# Interface mutations in a minibinder against a Parvularcula thioesterase domain-containing protein

Target sequence: MTDDFFPPANDAAIARIDDWRDRSSVLQWLAFSASIDDDGLLYRLSFAEHHIGNPAIRAIHGGVVSSFLQVCALAEIRGRGGPTITAKPVSVHCDFLRPAKGEDLLGRAVVIQRGTRLVFLELTGFQSDAGKPVAKANVAIRLHTDDTA

Starting binder sequence: MEKPVLKFELIREVPNPDDPNRADAIFRMTERDADGRVVGSLLIHFRNIARELLESIDGYTMRLPQ

Predicted starting complex, target first:
Amino acid sequence: MTDDFFPPANDAAIARIDDWRDRSSVLQWLAFSASIDDDGLLYRLSFAEHHIGNPAIRAIHGGVVSSFLQVCALAEIRGRGGPTITAKPVSVHCDFLRPAKGEDLLGRAVVIQRGTRLVFLELTGFQSDAGKPVAKANVAIRLHTDDTA
Amino acid sequence: MEKPVLKFELIREVPNPDDPNRADAIFRMTERDADGRVVGSLLIHFRNIARELLESIDGYTMRLPQ
Repeated sequence: MTDDFFPPANDAAIARIDDWRDRSSVLQWLAFSASIDDDGLLYRLSFAEHHIGNPAIRAIHGGVVSSFLQVCALAEIRGRGGPTITAKPVSVHCDFLRPAKGEDLLGRAVVIQRGTRLVFLELTGFQSDAGKPVAKANVAIRLHTDDTA
Repeated sequence: MEKPVLKFELIREVPNPDDPNRADAIFRMTERDADGRVVGSLLIHFRNIARELLESIDGYTMRLPQ
């Protein structure tokens, strides 16, 4: 989904996200990646057994799901925002709607509003059916754009 | 060196008065490096979370590779 708050997703955004993943133990643990489709950046947690939190039903741990969505929000800003943008999460509100199965988890970010210092995003986590999300999050991110550098 | 960790700790919960198996909850998520220094901290709010899920998240620790 394209908005006017940030440049459209492109191969440079993917490259920045890949570079961040290469330097981040959290993103590597999450097996985090991003791709581009007709709706913009599509995020993925590539399922691994260490992601399971409830082995009885083989559900991905809620801390993993919420961390994935928070990473998606940061990836949207750091990917689309360019190489000099500095972004830190300020708040995360997460709703668990359905158990996340032991399968790949997908994520989509929508930028709702961009102010001078704060960006608000809605994150949706889903698996086989985007119409039946497993989780949603609202994330506030503080920007430190380095216009003087 | 110790492996970096990402840990979830319950700060506050407010049980749902109409459903004792659900609550609102606030967790602190803290990332520490191999030396034990805090390198990130964030509050995460869960609305009307199932108590079983809340309990599974409290104290959860991801031991991150070096």

The target is a thioesterase domain-containing protein from Parvularcula, possibly a single domain of it, and the binder has 66 residues. The site comprises a target strand from Pro89 to Phe96, a helical stretch from Gly62 to Gln70 preceded by the loop residue His61, and a helical patch of Ser25, Val26 and Trp29. The binder's third strand pairs with the target strand, its helix lies by target His61 and Phe96, and its C-terminal loop covers the Trp29 patch.

All structures and rankings here come from computational prediction, and no affinity is measured. Mutations always refer to the binder, and each trial starts from the best design so far.

## The paired strand, helix and C-terminal loop

Trial 1, p.Leu43Asn + p.Ile57Phe, ranks far worse than the starting design. Binder Leu43 originally grazes target Val92, while Ile57, on the binder helix, rests against target His61, Gly62 and Phe96. The mutant cannot be placed reliably on the target. Asparagine may weaken the strand, or the aromatic ring may crowd the helix contact, but the two effects are not separated.

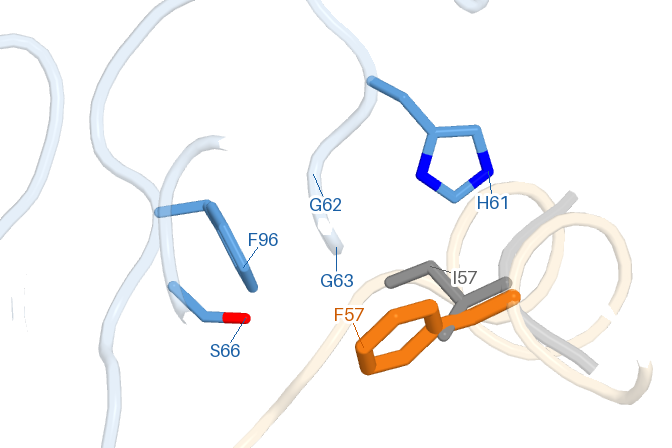
The p.Ile57Phe site, with the old side chain in gray, the new one in orange, and target residues including His61, Gly62 and Phe96 in blue. Throughout, dashed lines are the polar contacts of just the one model drawn; the text counts only contacts that most of the models share.

Trial 2, p.Leu64Phe, scores above the starting design and is carried forward. Both side chains at this loop position lie against target Ser25, Val26 and Trp29. A ring may suit the tryptophan surface in this background, although the unchanged partners leave the gain unexplained.

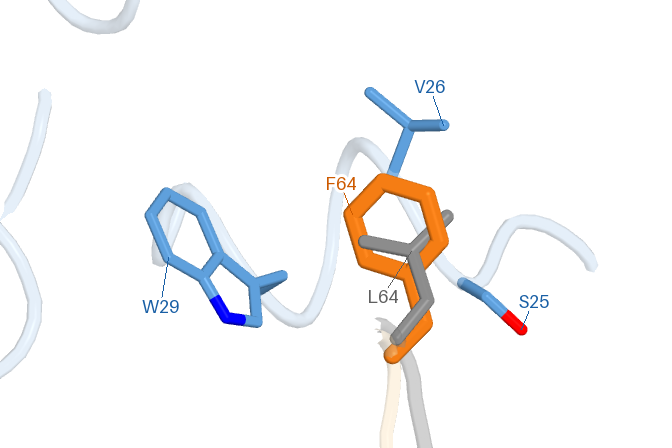
The p.Leu64Phe mutation beside target Ser25, Val26 and Trp29.

In trial 3, p.Leu42Ile + p.Met62Phe scores far below the best design so far. Beforehand, binder Leu42 on the third strand meets target Pro89 and Val90, and binder Met62 on the fourth meets target Trp29 and Val64. Afterwards, no dependable binding mode emerges. Both replacements remain hydrophobic, which suggests a problem of shape at one position or both.

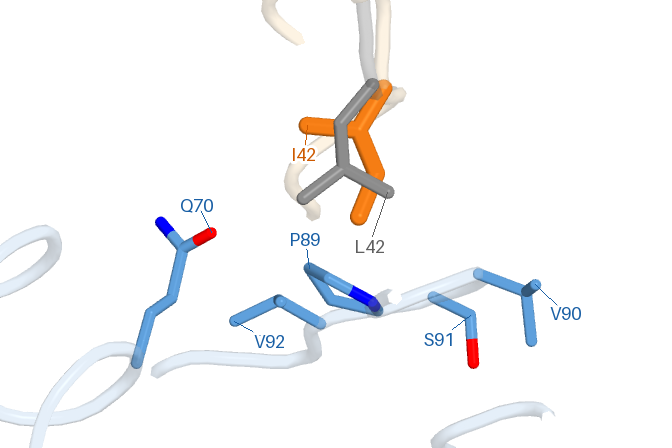
The p.Leu42Ile mutation with target Gln70 and Pro89 to Val92.

Trial 4, p.Phe46Ala + p.Ile49Gln, is predicted to bind much more weakly. Binder Phe46 spans target Ser66, Cys94 and Phe96, whereas alanine only brushes Cys94. In the following binder loop, Gln49 keeps the isoleucine's contact with target Phe96, hydrogen-bonds to its backbone and reaches Asp95. Binder Met29 and Leu42 also gain packing on target Gln70 and Val92, respectively. Loss of the ring is the likelier cause, though it is not tested alone.

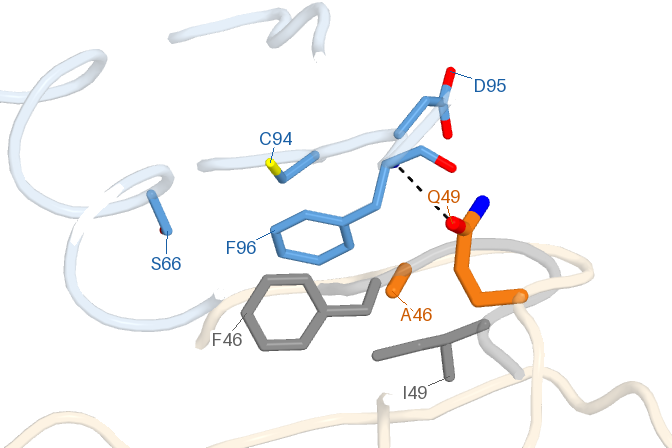
The p.Phe46Ala + p.Ile49Gln pair with target Ser66, Cys94, Asp95 and Phe96.

## The face of the binder sheet

Trial 5, p.Met29Arg + p.Glu31Arg, ranks better, and both mutations are retained. On the binder's second strand, Met29 scarcely reaches target Ser67 and Gln70, but Arg29 hydrogen-bonds to both. Binder Arg31 settles against target Val26, which glutamate only skims. Binder Leu6 gains contact with target Val26, and binder Leu42 with target Gln70 and Val92, while binder Arg47 loses packing against target Asp95. A long hydrogen-bond donor plausibly suits the polar serine and glutamine, but neither arginine can be credited separately.

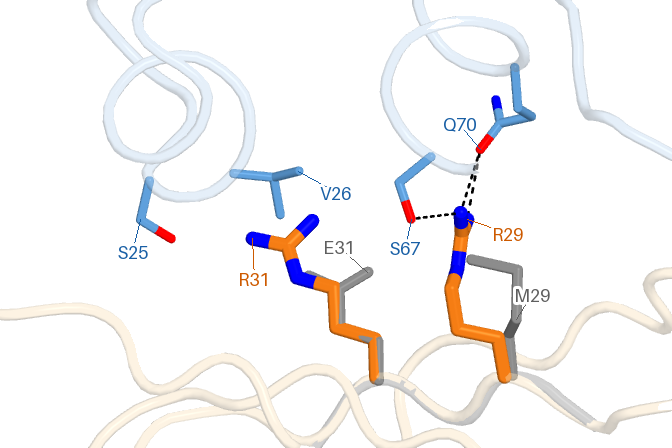
The p.Met29Arg + p.Glu31Arg pair with target Ser25, Val26, Ser67 and Gln70.

With p.Leu6Phe + p.Leu42Phe, trial 6 ranks worse. Binder position 6, on the first strand, still touches target Val26. Binder Phe42 keeps target Pro89, Val90 and Val92 and adds Ser91, but loses Gln70. Elsewhere, binder Met62 leaves target Val64, and binder Arg47 gains contacts with target Asp95 and Asn138. The added bulk may shift how the sheet sits.

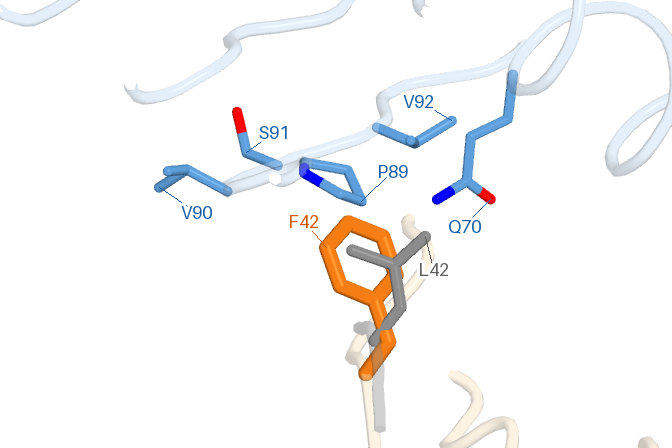
The p.Leu42Phe mutation beside target Gln70 and Pro89 to Val92.

Trial 7, p.Gly40Gln, ranks about level with the best design so far and is not adopted. Glycine at this third-strand position has no consistent partner, and glutamine only grazes target Pro89, consistent with a peripheral role. A backbone hydrogen bond appears between binder Leu43 and target Val92 without evident benefit.

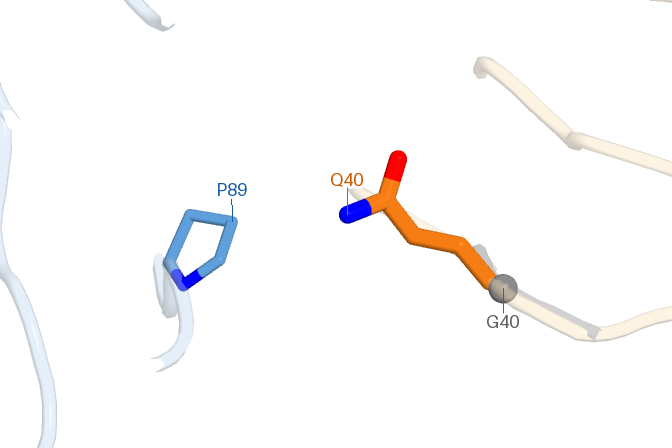
The p.Gly40Gln mutation near target Pro89.

## The third strand and the helix

Trial 8, p.Ile44Thr + p.Ser56Leu, scores far below the best design so far. Before mutation, binder Ile44 lies against target Val92, and the backbone of binder Ser56 hydrogen-bonds to target His61. The mutant's placement is too uncertain to assign contacts. Added polarity on the strand or added bulk on the helix could be responsible.

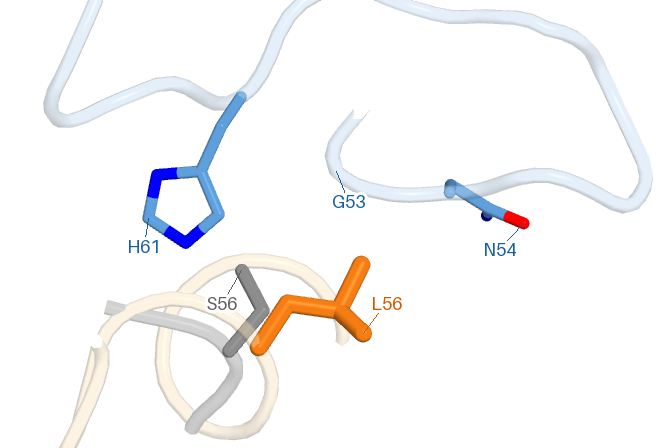
The p.Ser56Leu mutation with target Gly53, Asn54 and His61.

In trial 9, p.Leu42Lys is predicted to bind far more weakly. Leucine contacts target Gln70, Pro89, Val90 and Val92, of which lysine keeps only Pro89. A new hydrogen bond from binder Arg47 to target Asn138 does not compensate. This single mutation shows that position 42 matters, probably because its largely nonpolar surroundings accommodate a charge poorly.

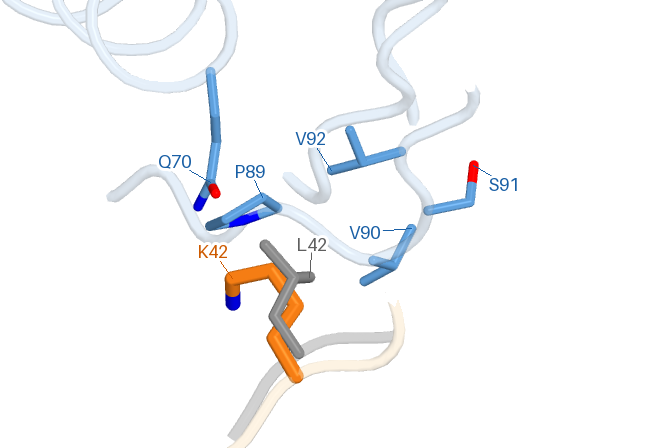
The p.Leu42Lys mutation with target Gln70 and Pro89 to Val92.

Trial 10, p.Ile44Val, leaves the ranking essentially unchanged, so isoleucine stays. Valine preserves the contact with target Val92, which also gains a backbone hydrogen bond to binder Leu43. A smaller β-branched hydrophobic residue appears sufficient here.

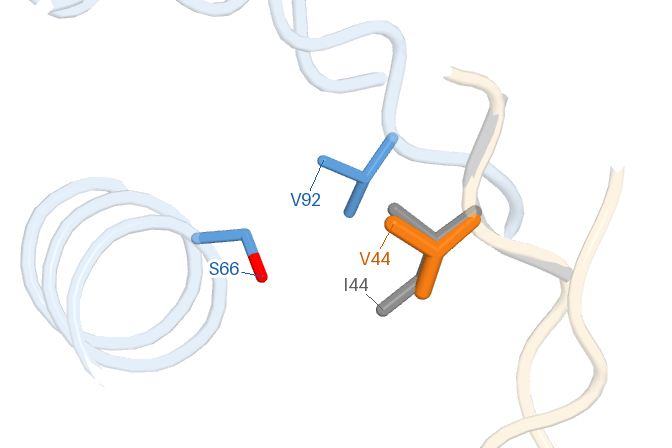
The p.Ile44Val mutation beside target Ser66 and Val92.

Trial 11, p.Ile57Leu, scores about the same and is not adopted. Leucine retains target His61 but gives up Gly62 and Phe96. Binder Ser56 exchanges its backbone hydrogen bond to target His61 for another hydrogen bond to that residue, and binder Tyr60 gains target Gly63. These changes may offset one another.

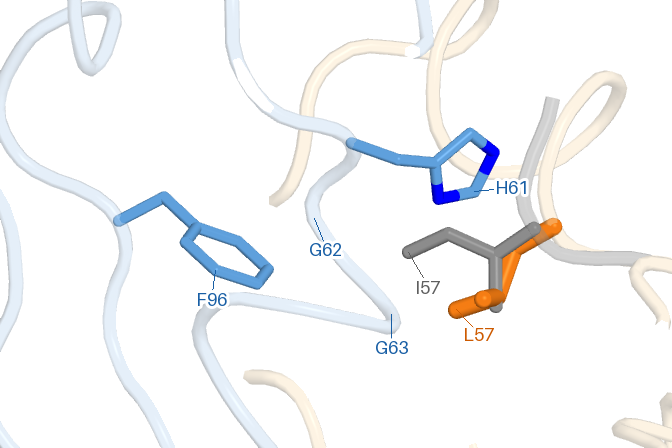
The p.Ile57Leu mutation with target His61, Gly62, Gly63 and Phe96.

With p.Leu42Trp, trial 12 ranks worse. Tryptophan keeps target Pro89 but loses Gln70, Val90 and Val92, and binder Leu6 separates from target Val26. The indole is probably too large for the space leucine occupies, so hydrophobicity alone seems insufficient.

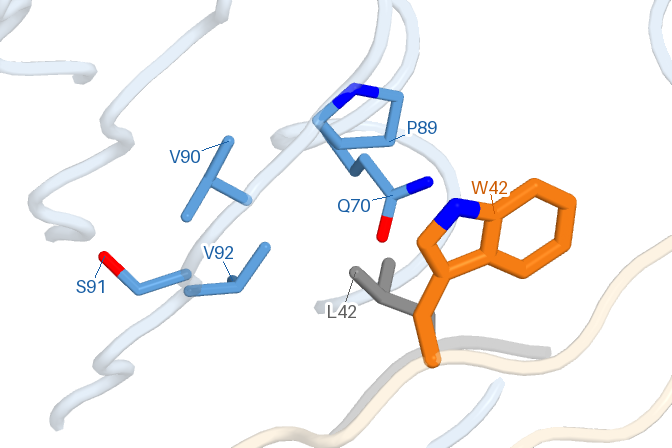
The p.Leu42Trp mutation beside target Gln70 and Pro89 to Val92.

Trial 13, p.His45Gln + p.Leu53Trp, ranks on a par with the best design so far, which stands. Binder Gln45 preserves the backbone hydrogen bonds to target Val92 and Cys94 and the packing against His93, to which it adds a hydrogen bond. On the binder helix, Trp53 keeps target Phe96 and adds Gly62. Strand pairing uses main-chain atoms, which may explain the tolerance at position 45.

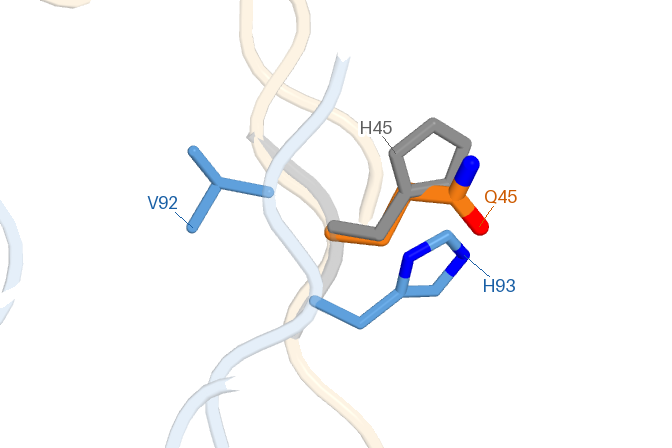
The p.His45Gln mutation with target Val92 and His93.

## The C-terminal loop and the region around target Pro89

Trial 14, p.Phe64Tyr + p.Pro65Glu, ranks far worse. Binder Tyr64 holds target Trp29 but loses Ser25 and Val26. Binder Pro65 lightly touches target Trp29, whereas glutamate finds no lasting partner, and binder Pro4 now meets target Ser25. Greater polarity or the loss of proline's rigidity may loosen the loop.

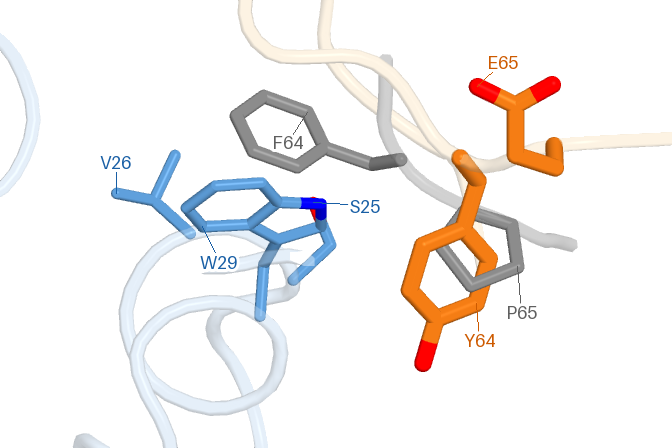
The p.Phe64Tyr + p.Pro65Glu pair with target Ser25, Val26 and Trp29.

Trial 15, p.Gly40Gln + p.Ile57Leu + p.Phe64Leu, is predicted to bind more tightly, and all three mutations are carried forward. Binder Gln40 brushes target Pro89, binder Leu57 keeps only target His61, and the restored binder Leu64 covers the same residues as phenylalanine. Along the helix, binder Glu52 gains a hydrogen bond to target Asn54, binder Leu53 reaches target Gly62, and binder Ser56 again switches its hydrogen bond to target His61. Binder Leu6 loses target Val26.

The first two mutations are neutral individually, and the third reverses an earlier gain. The benefit therefore seems to depend on context, perhaps through a reseated helix, and cannot be assigned to one mutation.

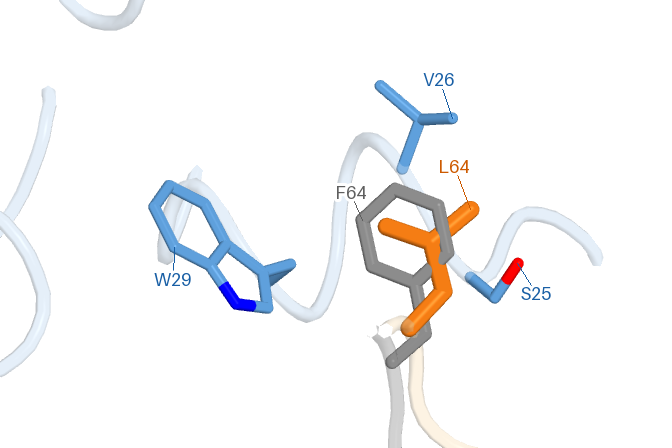
The p.Phe64Leu mutation beside target Ser25, Val26 and Trp29.

In trial 16, p.Leu42Ala + p.Leu64Pro scores far below the best design so far. Binder Ala42 retains only target Pro89, and binder Pro64 leaves target Ser25 and Val26 and hardly reaches Trp29. Binder Pro65 also loses target Ser25, although binder Arg31 gains target Val26. Two hydrophobic patches lose packing together, and either could account for the decline.

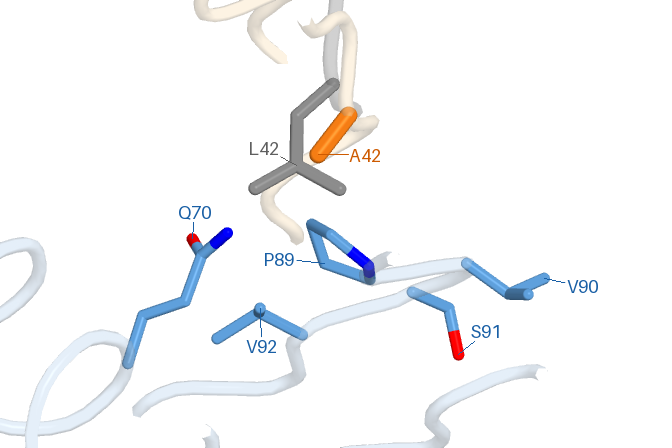
The p.Leu42Ala mutation with target Gln70 and Pro89 to Val92.

Trial 17, p.Gln40Leu + p.Leu42Gln, ranks worse. Binder Leu40 lacks glutamine's glancing contact with target Pro89. Binder Gln42 hydrogen-bonds to target Gln70 but abandons Pro89, Val90 and Val92, while binder Arg47 gains packing on target Asp95. The new polar bond apparently does not repay the lost nonpolar contact, though position 40 may contribute.

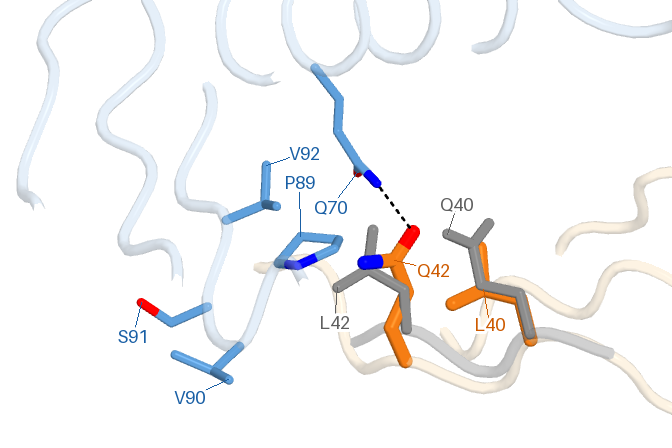
The p.Gln40Leu + p.Leu42Gln pair with target Gln70 and Pro89 to Val92.

## The complete interface

The best design overall comes from trial 15 and carries p.Met29Arg + p.Glu31Arg + p.Gly40Gln + p.Ile57Leu. It ranks far better than the starting design, and its interface is predicted with confidence.

Final binder sequence: MEKPVLKFELIREVPNPDDPNRADAIFRRTRRDADGRVVQSLLIHFRNIARELLESLDGYTMRLPQ

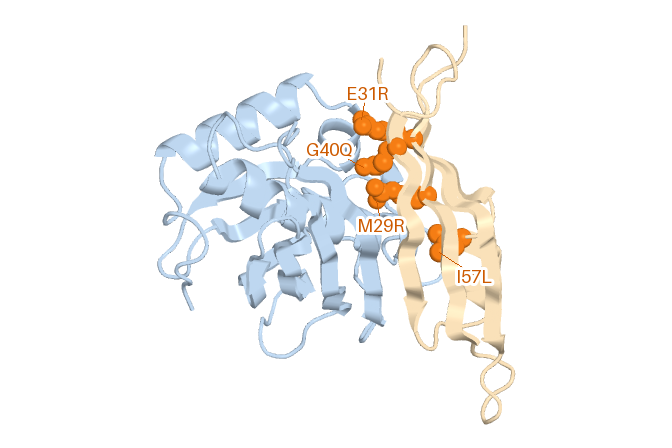
The final complex, with the target in pale blue, the binder in pale orange and side chains that differ from the start as orange spheres.

The predictions favor a binder strand that pairs with target Val92 and Cys94 through the backbone of binder positions 45 and 47, with Arg47 forming a salt bridge to target Asp95. The clearest side-chain preference is for leucine at binder position 42, against target Gln70, Pro89, Val90 and Val92. Binder position 44 accepts isoleucine or valine, and position 46 appears to need a large hydrophobic group such as phenylalanine.

Around this strand, the favored design presents Arg29 to target Ser67 and Gln70, accompanied by binder Arg31. It places serine at 56 and leucine at 57 by target His61, and covers target Trp29 with binder Met62, Leu64 and Pro65. Isoleucine at 57 and phenylalanine at 64 also serve, depending on the background.

The predictions disfavor lysine and tryptophan at binder position 42, and every other replacement tried there also belongs to a lower-ranking design. On the less direct evidence of paired mutations, they also argue against truncating Phe46, adding bulk at 56, 57 or 62, making 43 or 44 polar, and placing tyrosine or proline at 64 or glutamate at 65.